Researcher: The target is the bacterial nicotinamide-nucleotide amidohydrolase PncC: MPSLKQMASPIGGLLKERGQTVSVSESATGGLISAALLSLPGASTYFVGGATVYTQIARRGILRFNDAQVQMQGSTEQYATLAAATIREILGTDWAIGESGAAGPGGNRYGNPAGYVALAVVGPSSATRVLQTDNDDREKNMWIFAQFALELLYDTVRES

The starting minibinder is: GRPVVFRRRSRYTVRDGRHVLRFTITADTDRDGRTTPTVEADSDAQLRRFGRLVAALMAYLAS

This is the structural model for those sequences.
Amino acid sequence: MPSLKQMASPIGGLLKERGQTVSVSESATGGLISAALLSLPGASTYFVGGATVYTQIARRGILRFNDAQVQMQGSTEQYATLAAATIREILGTDWAIGESGAAGPGGNRYGNPAGYVALAVVGPSSATRVLQTDNDDREKNMWIFAQFALELLYDTVRES
Amino acid sequence: GRPVVFRRRSRYTVRDGRHVLRFTITADTDRDGRTTPTVEADSDAQLRRFGRLVAALMAYLAS
């Protein structure tokens, strides 16, 4: 199993090399994306901060969403993009990650099965990805989702 | 050879705009506890496009 440092080493090195910063809005990953990013020595050079935005109360209280945004369907590329754009603006970073999914063992109320995640990266360029695993192991999915988010960030930054 | 004593198959779909990859990782565990992942995908071109993600998932499942 890859460690937090192993997951973050490629993107941490790249961001440090470019002098660029990142922030994170997490939901199903519970803070694992942020934990990976800050696990490397010198992470304050590139990692500004992250938030676990798990409930509608957190959407309003942390991301300062209005009523319509609070009600937006989670686990969508559209929501992940909005969450990424919002935390990026709040924290003033070059890049941001948005994440929303269903780690399991149940699916979400939107009809997505366990193992479904939508991810966004916003910054000088933007991208989204969706991953569907075929397992309902909550902790395993949380780790897989975090790895997938960091790979999307790396690919997006590298290609920018 | 090395008889497989446990096999787990996991299916994945990843989508990035118009690019979609569907793949299966088969993780075979032998009597010594060594797990060997292999991948089958619906497109060689898309597998190359998502190569870092697939490699990371294979490494994760092998650990």

Modeller: Every structure and outcome here is computed, and none is measured.

Researcher: The first design changes binder Arg9 to Glu, at a first-strand position with no steady target contact. Does it bind more poorly, as my colleague thinks?

Modeller: No, predicted binding is comparable, so the start remains the reference. Glu9 only grazes target Asp134, suggesting that charge matters little here.

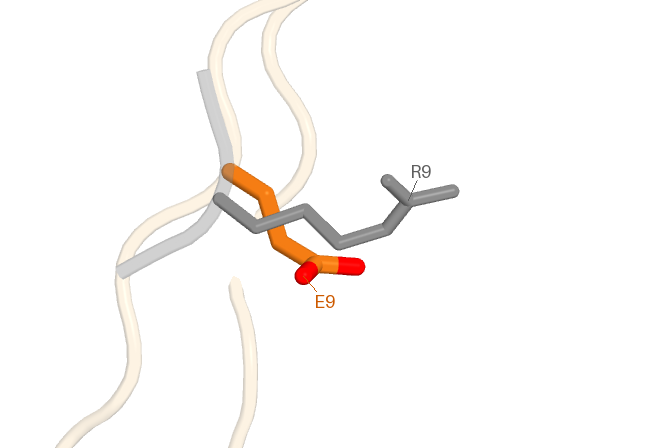
Binder Arg9 to Glu, with the old side chain gray and the new orange; target residues, blue in other close-ups, are too distant to appear. Only one of the repeated predictions is pictured each time, with dashes for its possible hydrogen bonds; the discussion ignores those that don't recur across predictions.

Researcher: On that strand, Arg11 lies against target Asp134 and shares a backbone hydrogen bond with it. Is Arg11 to Asn worth it?

Modeller: Not for binding; no change is expected. Asn11 rests on Asp134 and hydrogen-bonds to it, while binder Tyr12 loses target Leu131. The long arginine side chain seems dispensable.

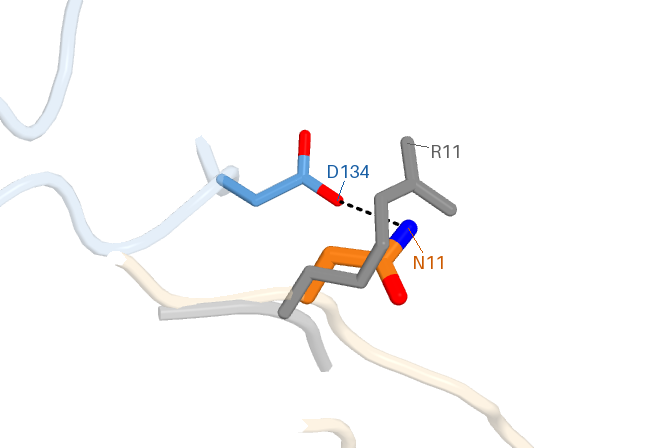
Binder Arg11 to Asn, beside target Asp134.

Researcher: Ala56, in the binder's first helix, touches target Gln147. Does Ala56 to Tyr weaken binding?

Modeller: It is predicted to be equivalent. Tyr56 reaches target Pro2, Ile144 and Gln147, but binder Tyr60 loses Pro2, and binder Ser63 loses its hydrogen bond to target Met1. Gains and losses may cancel.

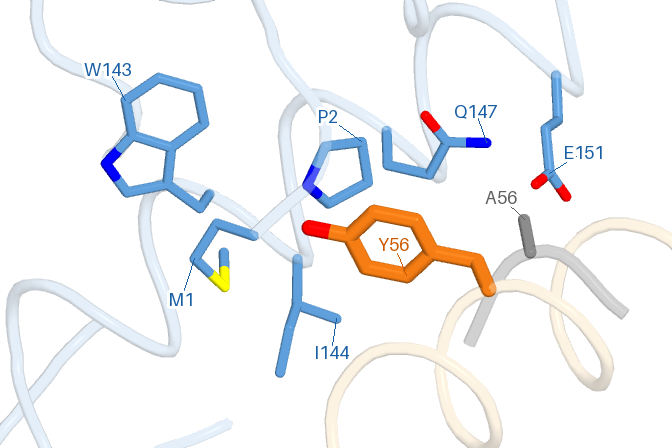
Binder Ala56 to Tyr, near target Pro2, Ile144 and Gln147.

Researcher: My colleague expects poorer binding from Arg11 to Pro, where the binder's backbone pairs with target Asp134. Is that so?

Modeller: No, modelled binding is similar. Proline still touches Asp134 but lacks an amide hydrogen, and the backbone bond disappears, as does binder Tyr12's contact with target Leu131. This end of the pairing appears forgiving.

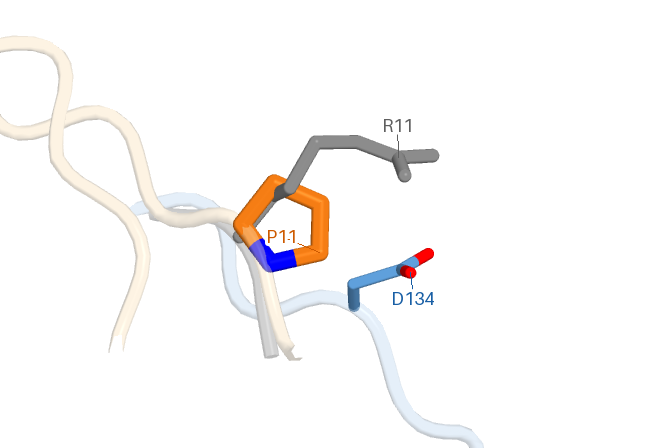
Binder Arg11 to Pro, beside target Asp134.

Researcher: Phe50 in the binder's helix leans on target Arg129. Is Phe50 to Leu worthwhile?

Modeller: No change in binding is expected. Leu50 hardly reaches Arg129, and other contacts shift a little, so the ring probably contributes little.

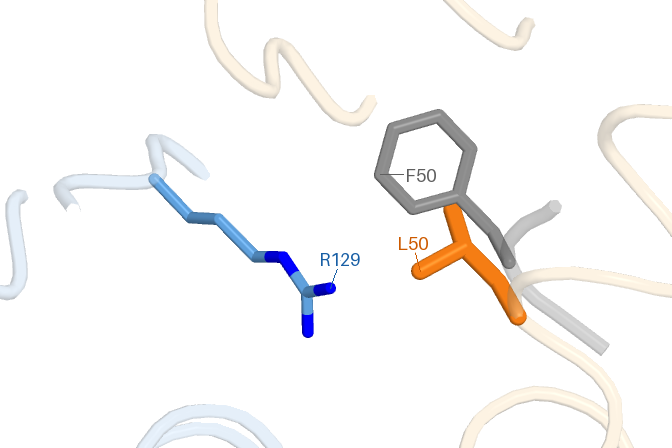
Binder Phe50 to Leu, beside target Arg129.

Researcher: Arg52, on the same helix, forms salt bridges with target Glu151 and Asp155 and touches Tyr154. Does Arg52 to Tyr make a weaker binder?

Modeller: Yes, weaker in the prediction. Tyr52 cannot be placed reliably, so its contacts offer no explanation. A bulky ring may fit poorly against this target helix.

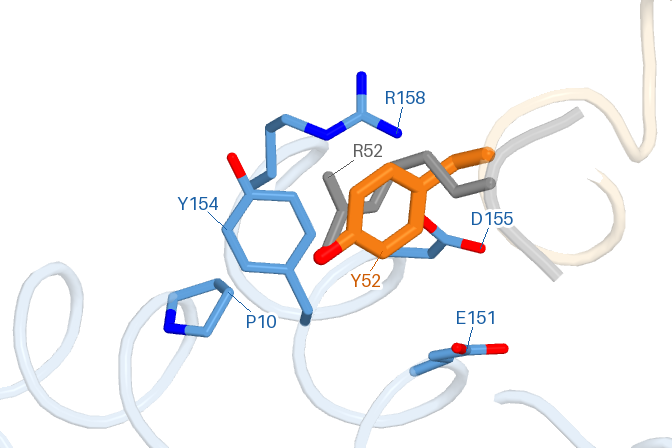
Binder Arg52 to Tyr, near target Glu151, Tyr154 and Asp155.

Researcher: Arg52 to Gly replaces that same salt-bridging residue. Is my colleague justified in expecting poorer binding?

Modeller: No, computed binding is comparable, although Gly52 merely brushes target Glu151. The bridges seem dispensable, which points to tyrosine itself as the earlier problem.

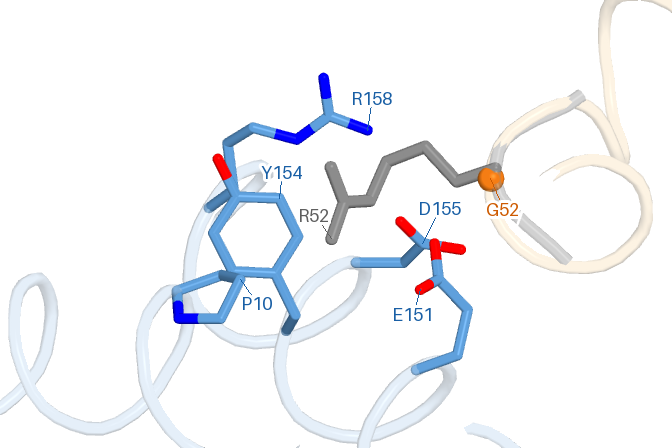
Binder Arg52 to Gly, near target Glu151, Tyr154 and Asp155.

Researcher: Back to binder Arg9, which has no steady partner on the target. Is Arg9 to Gly worth it?

Modeller: Probably not; binding is predicted to fall sharply, and no reliable pose emerges. Since glutamate is tolerated, I infer that flexible glycine destabilizes the strand.

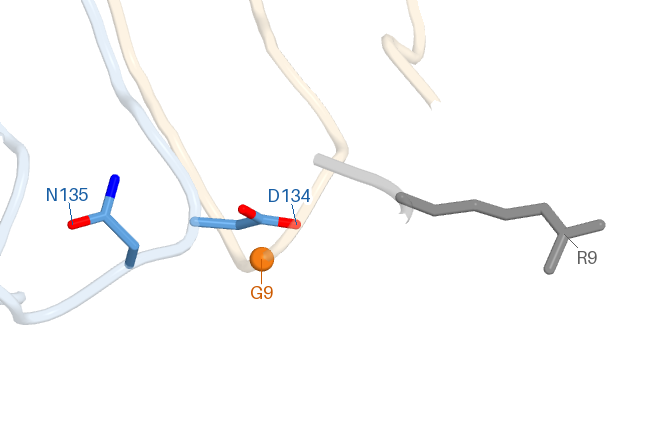
Binder Arg9 to Gly, overlaid on the reference's pose, near target Asp134 and Asn135.

Researcher: The binder's helical Tyr60 touches target Met1, Pro2, Lys140, Trp143 and Ile144. Does Tyr60 to His weaken binding?

Modeller: Predicted binding is equivalent. His60 trades Lys140 for target Gln147 and keeps the rest, while binder Ser63 releases Met1. A smaller ring apparently covers this patch adequately.

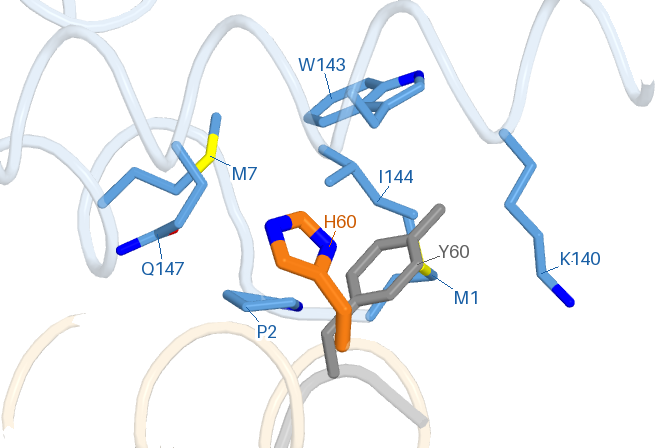
Binder Tyr60 to His, near target Met1, Pro2, Trp143, Ile144 and Gln147.

Researcher: Binder Ala56 touches only target Gln147. Does Ala56 to Ile bind more poorly, as my colleague thinks?

Modeller: No, it is predicted to bind far more strongly and becomes the reference. Ile56 nestles against target Gln147, Phe148 and Glu151, and binder Leu53 gains target Arg129 and Glu151. Binder Val14 shifts from Phe148 to Arg129, and binder Tyr12 and Arg52 lose some packing. A compact hydrophobic group probably fills space beside Phe148, which neither alanine nor tyrosine engages.

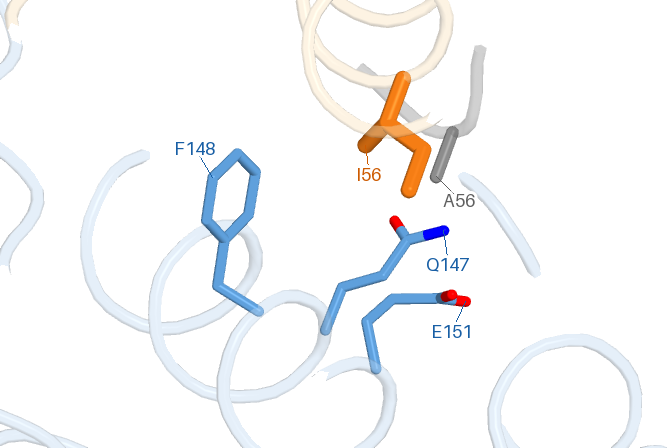
Binder Ala56 to Ile, with target Gln147, Phe148 and Glu151.

Researcher: In this reference, Arg11 makes only its backbone bond with target Asp134. Is Arg11 to Asn worthwhile here?

Modeller: Not for binding; no change is expected. Asn11 keeps that bond and adds another to Asp134, perhaps gaining little over hydrogen bonding with water.

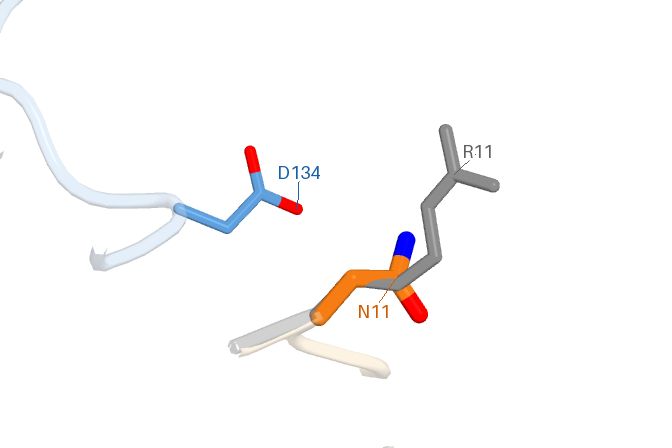
Arg11 to Asn in the Ile56 binder, beside target Asp134.

Researcher: The binder's strand residue Arg15 forms a salt bridge with target Glu77, and both touches target Val130 and pairs with its backbone. Does Arg15 to Tyr weaken binding?

Modeller: Yes, predicted binding is far weaker. Tyr15 keeps the Val130 contacts and touches Glu77, but cannot form the bridge. Binder Asp16 also loses its packing and salt bridge with target Arg129. Losing both charge pairs is the likely cost.

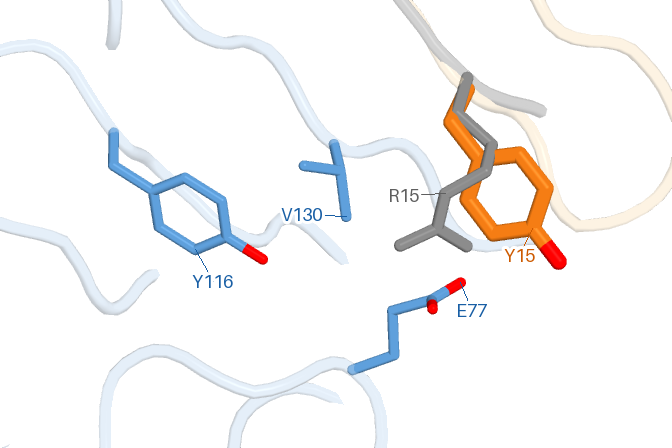
Binder Arg15 to Tyr, with target Glu77, Tyr116 and Val130.

Researcher: Next door, binder Val14 rests on target Arg129. My colleague expects poorer binding from Val14 to Ile. Do you agree?

Modeller: No, modelled binding is stronger, and this becomes the reference. Ile14 keeps Arg129 and also reaches target Phe148. Its extra carbon probably extends the hydrophobic packing around that ring.

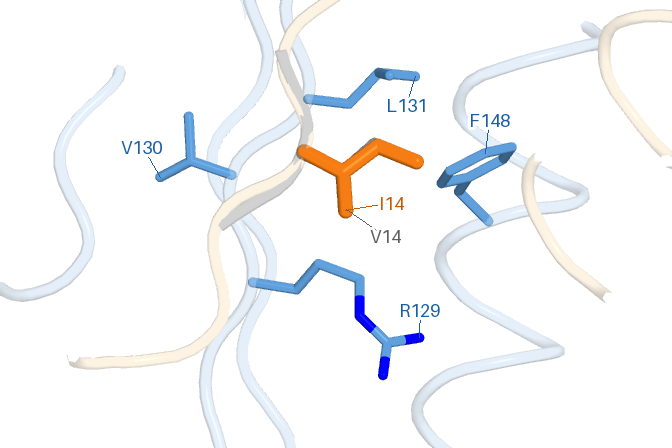
Binder Val14 to Ile, near target Arg129 and Phe148.

Researcher: What about Arg15 to Lys, at the binder position contacting target Glu77 and Val130? Worth it?

Modeller: No change in binding is expected. Lys15 loses the packing against Val130 but retains the backbone bond and the Glu77 bridge, suggesting that positive charge is what counts.

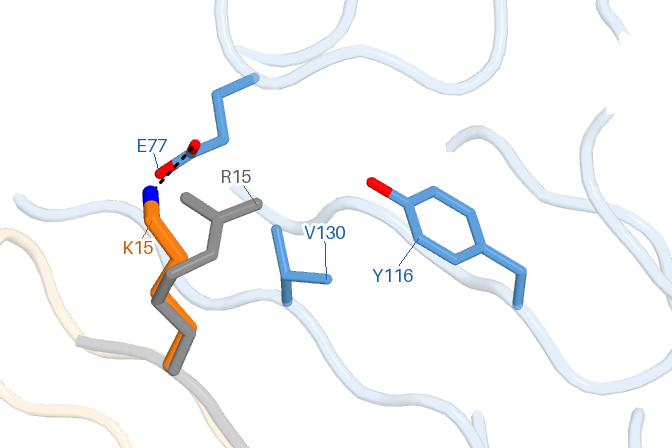
Binder Arg15 to Lys, with target Glu77, Tyr116 and Val130.

Researcher: Ser10, on the binder's strand, only skims target Asp134. Does Ser10 to Lys make a weaker binder?

Modeller: A stronger one, in fact, by prediction, and it becomes the reference. Lys10 lies along Asp134 and hydrogen-bonds to its backbone, though binder Leu57 loses target Ile144. The longer reach probably secures this target loop; no salt bridge appears.

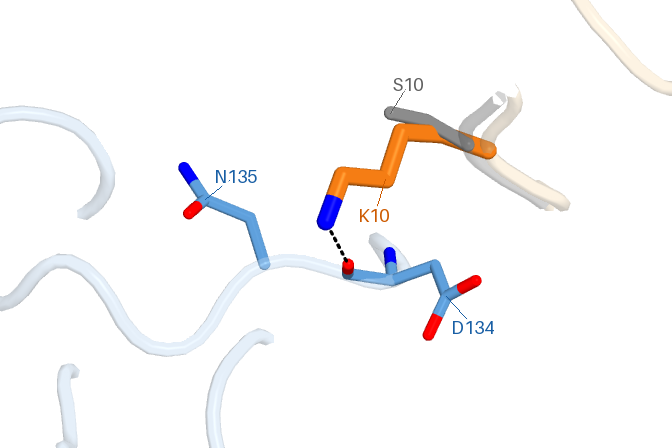
Binder Ser10 to Lys, with target Asp134 and Asn135.

Researcher: Binder Ile56 sits against target Gln147, Phe148 and Glu151. Does Ile56 to Ser bind more poorly, as my colleague suspects?

Modeller: Yes, far more poorly in the prediction. Ser56 scarcely meets Gln147 and, being small and polar, likely leaves the space beside Phe148 empty.

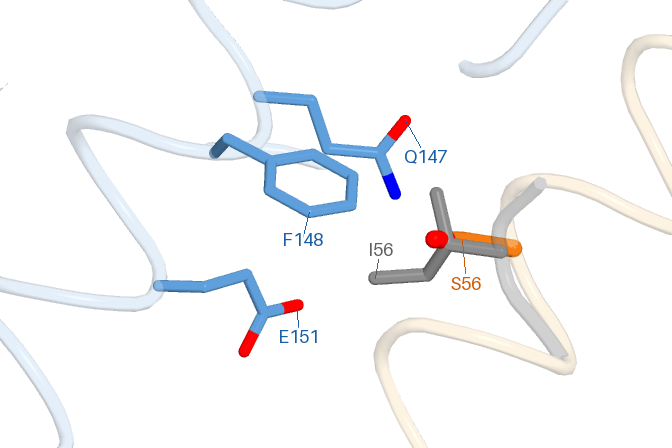
Binder Ile56 to Ser, with target Gln147, Phe148 and Glu151.

Researcher: Is Ile56 to Gln worth it, against those same target residues?

Modeller: Probably not; a large fall in binding is predicted. Gln56 touches target Gln147 and Glu151, even hydrogen-bonding to the latter, but misses Phe148. A polar bond apparently cannot replace that hydrophobic fit.

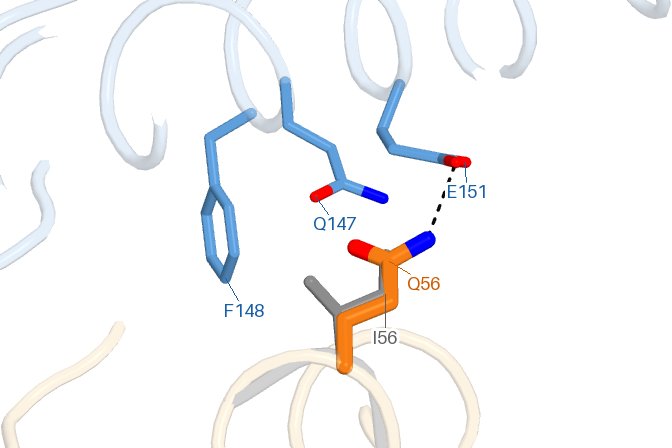
Binder Ile56 to Gln, with target Gln147, Phe148 and Glu151.

Researcher: With Lys10 present, binder Arg15 still contacts target Glu77 and Val130. Does Arg15 to Lys weaken this reference?

Modeller: Predicted binding is equivalent, so arginine stays. Lysine again gives up the Val130 packing while keeping the salt bridge and backbone bond, which seem sufficient.

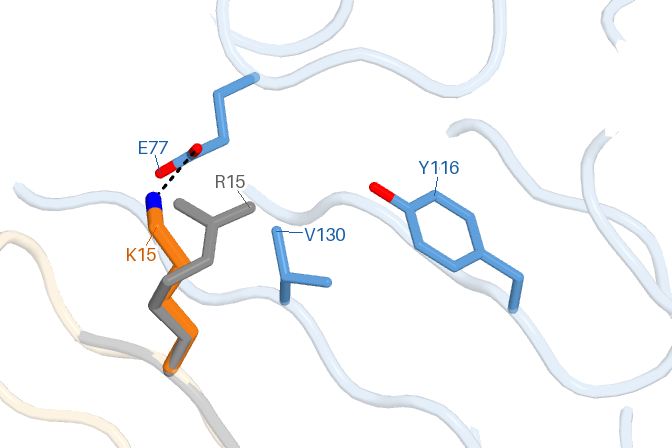
Arg15 to Lys in the Lys10 binder, with target Glu77, Tyr116 and Val130.

Researcher: Which design ranks best overall?

Modeller: The one with the mutations Ser10 to Lys, Val14 to Ile and Ala56 to Ile. Its interface is confidently modelled, and it is predicted to bind far better than the start: GRPVVFRRRKRYTIRDGRHVLRFTITADTDRDGRTTPTVEADSDAQLRRFGRLVAILMAYLAS

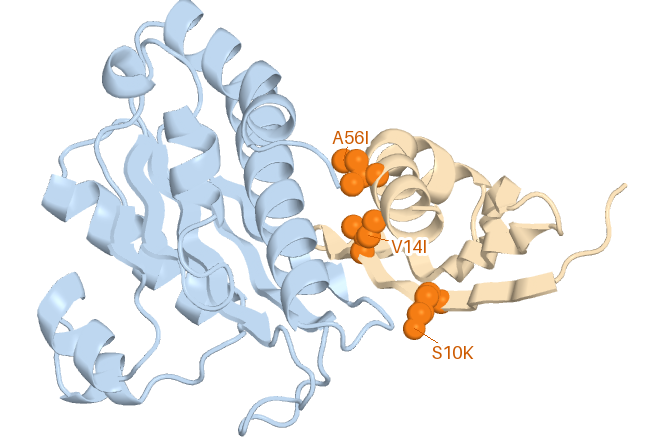
The final complex, with the target pale blue, the binder pale orange, and binder Lys10, Ile14 and Ile56 as orange spheres.

Researcher: What does this target want from a binder?

Modeller: The predictions favor a strand whose positions 11, 13 and 15 pair with the backbone of target Asp134, Gln132 and Val130, alongside a helix covering target Phe148. They favor isoleucine at binder positions 56 and 14, joining Leu53 and Leu57 around that ring. They also favor lysine at 10 to reach the target's Asp134 backbone, and arginine or lysine at 15 for target Glu77. Tyrosine or histidine at binder position 60 covers target Trp143 and Ile144, and position 11 tolerates varied side chains.

In the binder, they argue against small or polar residues at 56, tyrosine at 15 or 52, and glycine at 9, even though the arginine there makes no steady contact with the target.